Side-chain requirements of a minibinder against a bifidobacterial transferase

A surface that mixes exposed hydrophobic groups with charged ones poses a double problem: a binder must cover the former without stranding the latter away from water or a counter-charge. The site examined here, formed by helices and loops of a Bifidobacterium protein of the 4'-phosphopantetheinyl transferase superfamily, was such a surface. All structures were modelled, and every effect on binding described here was predicted rather than measured.

Target sequence: MSSFYIENLYNIIHTENITIIYTYAKNLPKSHEFEAVEGKNGYTQRFYQQSLDARACARYAFSEYNITRSEIPSDIYGKPVWPEGVIGSLSHCEGCVGAAIGYTNYYRSIGIDIEENYFLPIEIVHFSLFDNEITTISKLKNNDPTVAWDRLLFSAKEAVYKAISYAGNNAIPFTDIEISLLPIHKFCMKSIRSSYGTPVNDPIPSVIGEWRIIQDKKHRKQFILTTACMHNNSQTV

Starting binder sequence: MIKVLEITDDSIKAEHDGEIYEVKQVLDGYRVFFLLLNEDGKVKRSLKVRADKLATKEELKEVAEYMIDPKGNEPPPFLEVE

Backbone model:
Amino acid sequence: MSSFYIENLYNIIHTENITIIYTYAKNLPKSHEFEAVEGKNGYTQRFYQQSLDARACARYAFSEYNITRSEIPSDIYGKPVWPEGVIGSLSHCEGCVGAAIGYTNYYRSIGIDIEENYFLPIEIVHFSLFDNEITTISKLKNNDPTVAWDRLLFSAKEAVYKAISYAGNNAIPFTDIEISLLPIHKFCMKSIRSSYGTPVNDPIPSVIGEWRIIQDKKHRKQFILTTACMHNNSQTV
Amino acid sequence: MIKVLEITDDSIKAEHDGEIYEVKQVLDGYRVFFLLLNEDGKVKRSLKVRADKLATKEELKEVAEYMIDPKGNEPPPFLEVE
């Protein structure tokens, strides 16, 4: 397999037993052309290629996870199907693609989101961010205007939503997720607002995450990368 | 059925059962958000789909019919709802 000789094109971060792989490169070596399932109306060629490139990022980490199978197919809902023993998430935006991988011994689910470091459309701010979150990001903008804090909060919600959805909880709308930003580039899911008769004393799932700014120095572009994880409720190994 | 009052490239205003609604579409990266607004401008529902361009006016009308009066129907089949 020729993909291993392009190591220098992949950026790798190991954090909290998660391996993050991302790249600014395009048209990465494929394992199989039929890995990604086209959507109902078909992906554009760009969506399809980015889906394949995100899978190439994930495969790059497979040897450290003792995985010999190279395929990451999609299920009927378009979700990636991981080899036994691992769980992960894929993401892409214009100019950057990536993946996050971890062992199922540690993680029930992992979410990743990659966004350009650029502010949200105002309509999306109003629909997706709570008033207290808007207040928080206003203060953060005064301290560090180089980060699109509205986009960062949105990206954290996307990563959390993916983690919850992969764990099988598809009843929680994206707009019900509240994020608390924490020191040292961390965040957590603060609440899920109950909309539909959720028992009052049910525990809120623990979803924690981290964020970083990554930079493509060649194209002078910056991206926000968020990861979120839900730990396995299983006892320690 | 909704009664279309106005349609533009990025919004549709319609009446249903005496209420005025607006559905706006917003392109953001590889996503389109459809936002259902009530008369006071508050977002009542939203729908996030994978797309790299706005829905056409004809498609937006179908989306609005679903969002304003879903009648237990599924989203229009041309949408890849996230």

The 82-residue binder initially laid Val26, Phe33 and Leu35, all on strands, against a target patch comprising Pro121, Glu123, Ile124, Phe127 and Phe154. Charged side chains and a loop tyrosine made further contacts. Each design below carried substitutions in the binder and was compared with the best design so far, from which it was made.

1. D28A + A51S + F78E was strongly disfavored by the calculation. No reliable pose emerged. Binder Asp28 had formed a salt bridge with target Arg151, which alanine could not supply, while Phe78 had hydrogen-bonded through its backbone to target Asn41 and Ala51 had only grazed target Phe47. The lost bridge was a plausible cause, though not an isolated one.

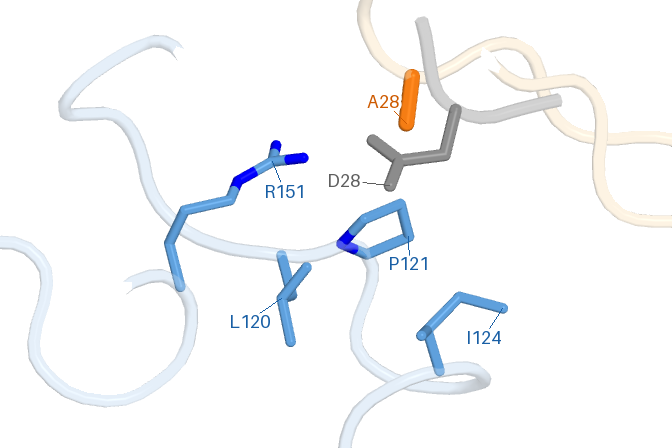
D28A beside target Pro121, Ile124 and Arg151, with the old side chain in gray, the new in orange and target residues in blue. Each close-up shows one of several predicted models, with close polar atoms joined by dashes; a bond that most other predictions lack is treated as absent in the text.

2. With Y30R + R50Y + F78A, predicted affinity fell. Binder Tyr30 had packed against target Arg46, Phe47 and Cys93 and hydrogen-bonded to Gln50 and Glu94; arginine found no lasting partner. The binder adopted a different pose, in which its new Tyr50 occupied much the same patch and Ala78 met target Tyr48.

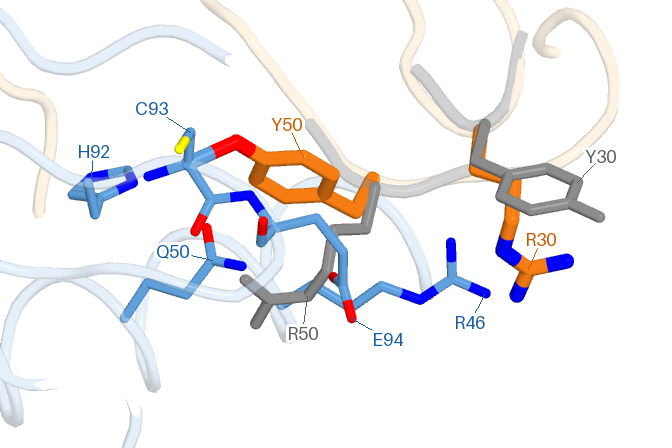
R50Y and Y30R near target Arg46, Gln50, Cys93 and Glu94, with the old binder superimposed on the new pose.

3. The calculation strongly disfavored Y30F + F33P + F78Y. The binder could not be placed with confidence. Phenylalanine lacked the hydrogen-bonding hydroxyl of binder Tyr30, and proline removed the Phe33 ring from target Ile124, Phe127 and Phe154. Having no backbone NH, proline may also have disrupted the strand.

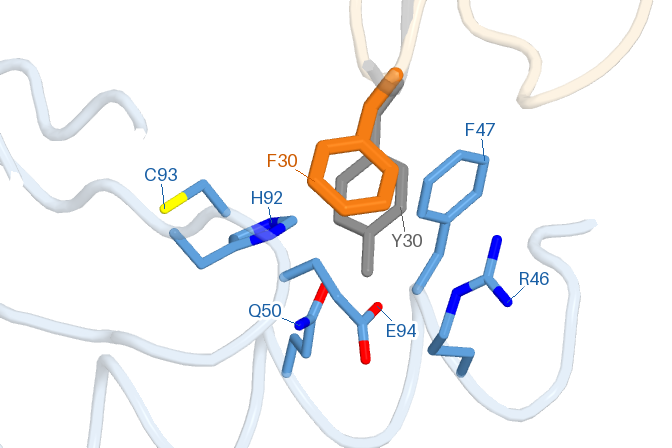
Y30F, superimposed on the earlier pose, near target Arg46, Phe47, Gln50 and Glu94.

4. Predicted affinity fell sharply with D28E + K48N + E82M. Again no dependable pose was found. Glutamate preserved the charge of binder Asp28 but lengthened its reach, and asparagine could not reproduce the salt bridge from binder Lys48 to target Glu158. Removing binder Glu82 from the vicinity of that same acid evidently did not compensate.

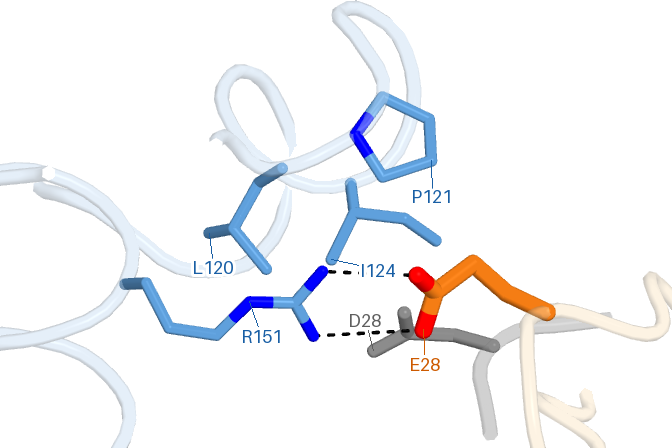
D28E beside target Pro121, Ile124 and Arg151.

5. D28E + R31Y + E80D also brought a large fall in predicted affinity. The pose was left undefined. Binder Arg31 had bridged target Glu115 and Glu158 and packed on Phe154, and neutral tyrosine could not replace that charge pairing. Binder Glu80 had been peripheral, but the accompanying change at Asp28 prevented assigning the loss to position 31.

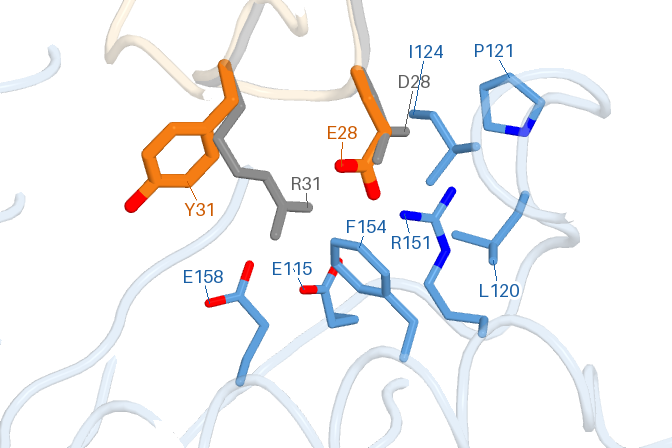
R31Y and D28E, superimposed on the earlier pose, near target Glu115, Arg151, Phe154 and Glu158.

6. L37Y + K44V was strongly favored by the calculation and became the best design so far. Neither original residue had touched the target consistently; afterwards, binder Tyr37 merely brushed target Glu123 and Val44 remained uninvolved. The contacts did not explain the gain, and both substitutions were carried forward.

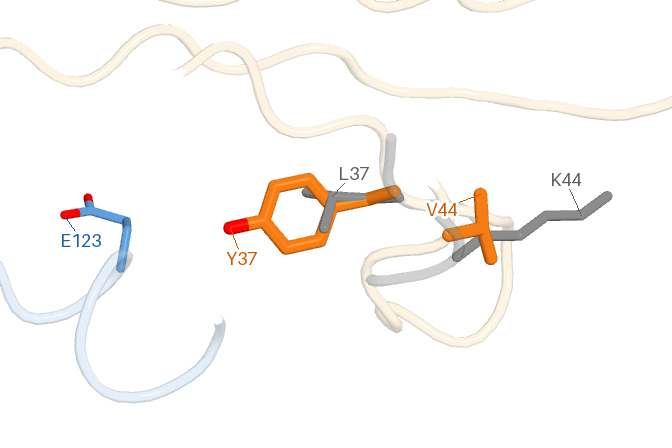
L37Y and K44V, shown with target Glu123.

7. For R31M + K48Q + E80V, predicted affinity dropped steeply. In a shifted pose, binder Met31 retained none of the arginine's contacts, Gln48 offered target Glu158 a hydrogen bond in place of a salt bridge, and Val80 lost a marginal contact. Removing two positive charges that had faced target carboxylates was the likeliest explanation.

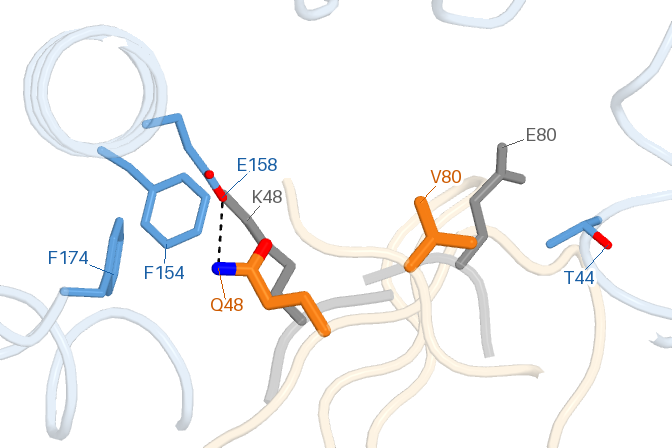
E80V and K48Q near target Thr44, Glu158 and Phe174, with the old binder superimposed on the new pose.

8. Y30R + R31W + A51Y was heavily disfavored by the calculation. Binder Arg30 formed a salt bridge with target Glu94 but lay close to the like-charged Arg46. Binder Trp31 surrendered the bridges to target Glu115 and Glu158 and only skimmed Phe47, while Tyr51 made no stable contact. The new ion pair apparently could not offset those lost.

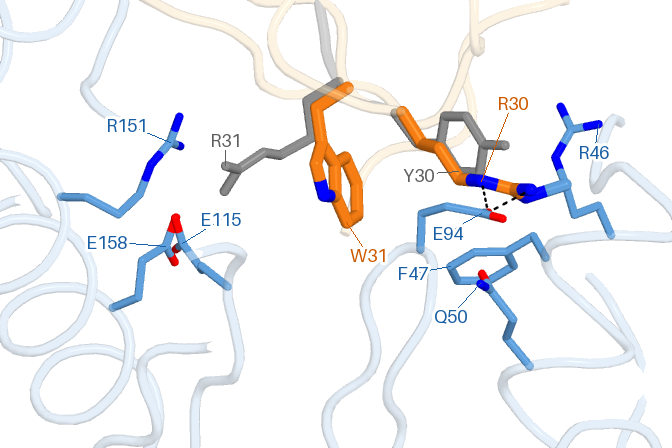
Y30R and R31W near target Arg46, Phe47, Glu94, Glu115 and Glu158.

9. Predicted affinity rose with Y30G + T56S + E82A, which became the best design so far. Binder Gly30 exchanged the tyrosine's contacts with target Phe47 and Glu94 for a backbone hydrogen bond to Arg46. Binder Ala82, replacing a glutamate that by then had no steady partner, packed on target Tyr161 and hydrogen-bonded backbone to backbone with Phe174; position 56 stayed outside the interface. The pose shifted, bringing binder Arg31 onto target Phe47 and binder Val43 onto target His126. Smaller residues may have permitted this reseating, and all three were kept.

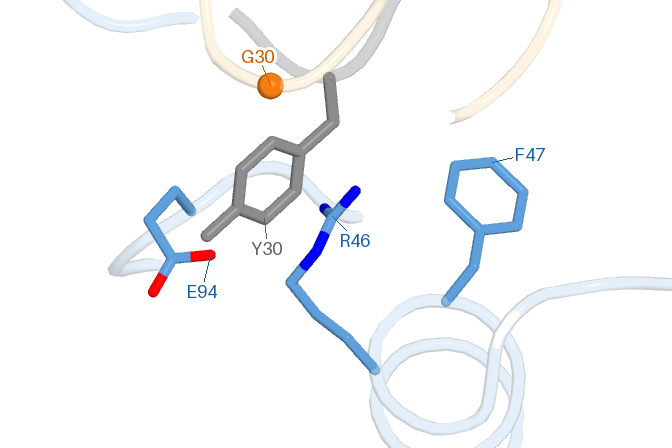
Y30G near target Arg46, Phe47 and Glu94.

10. The calculation strongly disfavored R31W + K48L. It yielded no trustworthy pose. Binder Arg31 had rested on target Phe47, while Lys48 had packed against target Phe127 and Phe174 and paired with Glu158. Lysine probably suited this spot by combining a hydrocarbon stem with a charged tip, which leucine lacks.

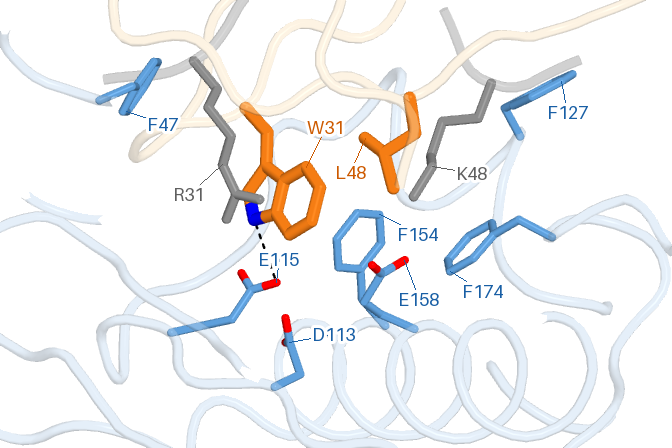
K48L and R31W near target Phe47, Phe127, Glu158 and Phe174.

11. R31Y + S46N + L47W caused a large decline in predicted affinity. Binder Tyr31 lost target Phe47, Asn46 packed on target Phe127 instead of bonding through its backbone to Thr175, and Trp47 gave up the leucine's faint contact. The pose shifted, also breaking the hydrogen bond from binder Gly30 to target Arg46. The added aromatic rings had found no surface to cover.

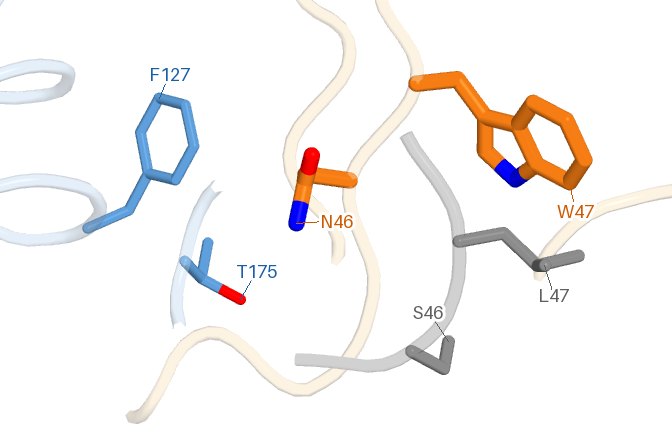
S46N and L47W near target Phe127 and Thr175, with the old binder superimposed on the new pose.

12. With D28V + K48L, predicted affinity fell markedly. Binder Val28 still packed on target Pro121 and Ile124 and also reached Phe154, but the bridge to Arg151 was gone. In the shifted pose, binder Leu48 scarcely met target Glu158 or Phe174. Nonpolar packing thus seemed a poor substitute for these ion pairs.

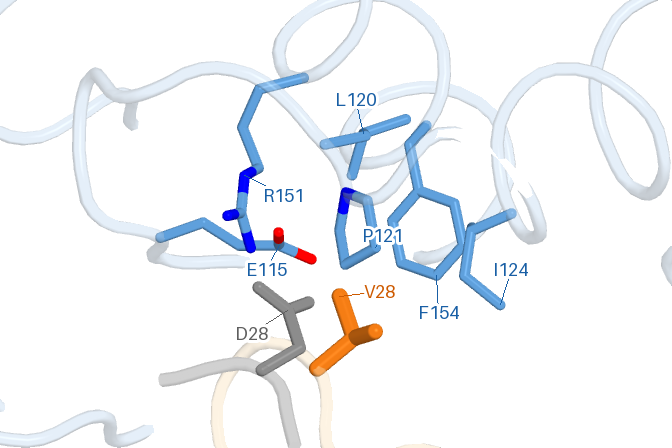
D28V among target Pro121, Ile124, Arg151 and Phe154.

13. E22I + S46D + E62K left predicted affinity essentially unchanged and was not retained. Binder positions 22 and 62 had no regular target contact before or after. Binder Asp46 kept the hydrogen bond to target Thr175, consistent with that bond being made by the main chain.

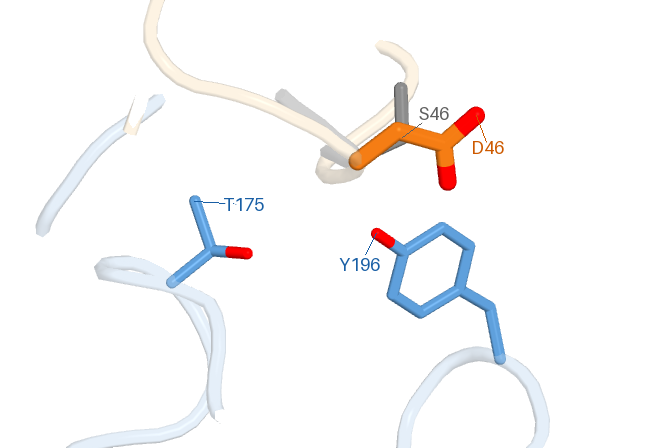
S46D near target Thr175 and Tyr196.

14. L35I + V43I + R45Y was disfavored by the calculation. The isoleucines preserved existing packing, binder position 35 on target Glu123 and Phe127, and position 43 on His126 and Phe127. Binder Arg45, however, had hydrogen-bonded to the backbone of target Phe127 and Thr175 and lain against Phe127 and Phe130. Tyrosine kept none of this, making it the most probable source of the decline.

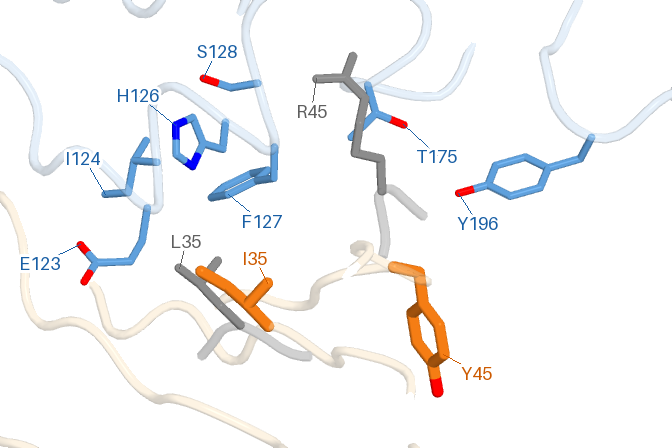
R45Y and L35I near target Glu123, Phe127 and Thr175.

15. Predicted affinity fell steeply for D28Y + L47F. The binder took a different pose, with its Tyr28 lying along target residues Tyr118 to Pro121 and no longer paired with Arg151. Binder Phe47 lost the leucine's slight contact with target Phe127. A bulky neutral ring appeared ill suited to the aspartate's place.

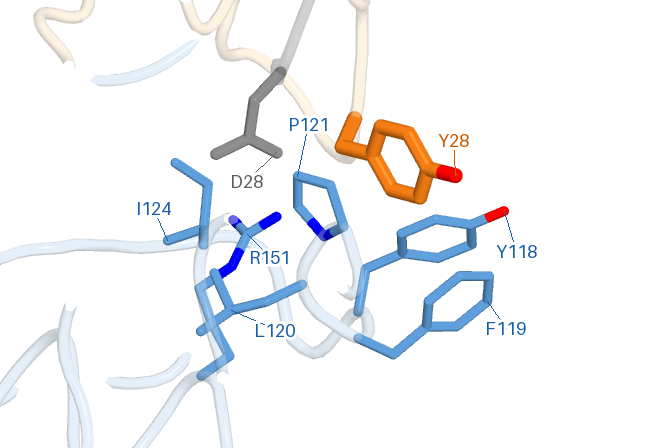
D28Y near target Tyr118, Phe119, Leu120, Pro121 and Arg151.

16. L35A + A82G was strongly disfavored by the calculation. Binder Ala35 still reached target Phe127 but not Glu123, and Gly82 lost both the packing on target Tyr161 and the backbone bond to Phe174. The pose shifted, separating binder Gly30, Arg31 and Val43 from target Arg46, Phe47 and His126, respectively. Both truncations may have removed support for the earlier pose.

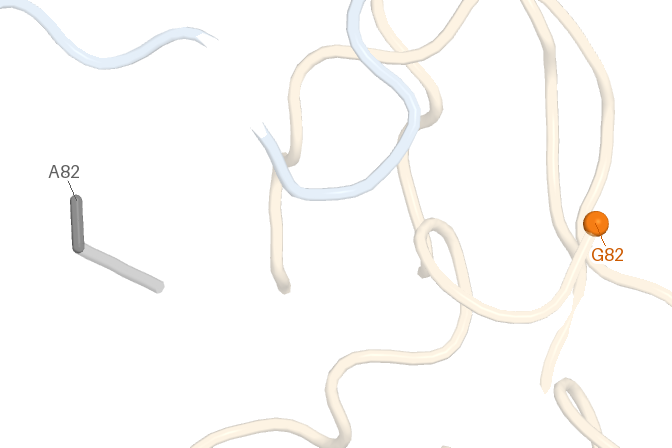
A82G, with the old binder superimposed on the new pose and no target residue near enough to draw.

The best design overall was design 9, which differed from the start by Y30G + L37Y + K44V + T56S + E82A. Its predicted affinity was far higher than that of the starting binder, and its interface was modelled with confidence.

Final binder sequence: MIKVLEITDDSIKAEHDGEIYEVKQVLDGGRVFFLLYNEDGKVVRSLKVRADKLASKEELKEVAEYMIDPKGNEPPPFLEVA

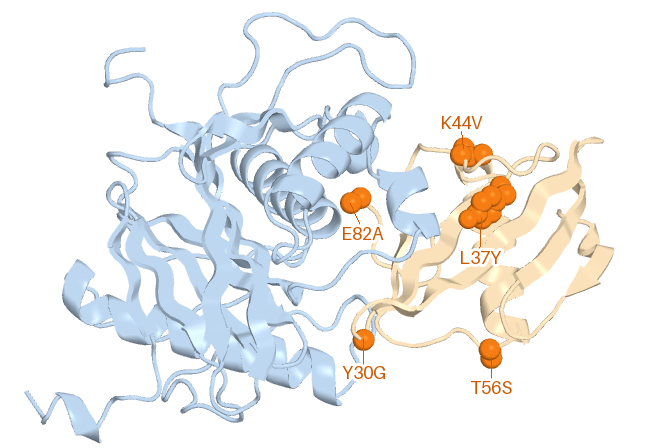
The final complex, with the target in pale blue, the binder in pale orange and side chains differing from the start as orange spheres.

Because substitutions were always made in groups, the preferences at single positions remained inferences. The predictions favored a hydrophobic center, with binder Val26, Phe33, Leu35 and Val43 covering target Pro121, Ile124, His126, Phe127 and Phe154. Around it they favored a short acid at binder position 28 for target Arg151, lysine at 48 for target Glu158, which binder Arg50 also bridged, and arginine at 45 for the target backbone. Arginine was preferred at 31 as well, even after it had moved onto target Phe47. Small residues, Gly30 and Ala82, suited the binder positions facing target Arg46 and Tyr161, while Tyr37 and Val44 were favored together for reasons the contacts left open. The changes to avoid, according to the predictions, were replacing Asp28, Arg31, Arg45 or Lys48, particularly with neutral or aromatic residues, placing proline in the contacting strand, and trimming Leu35 and Ala82 further.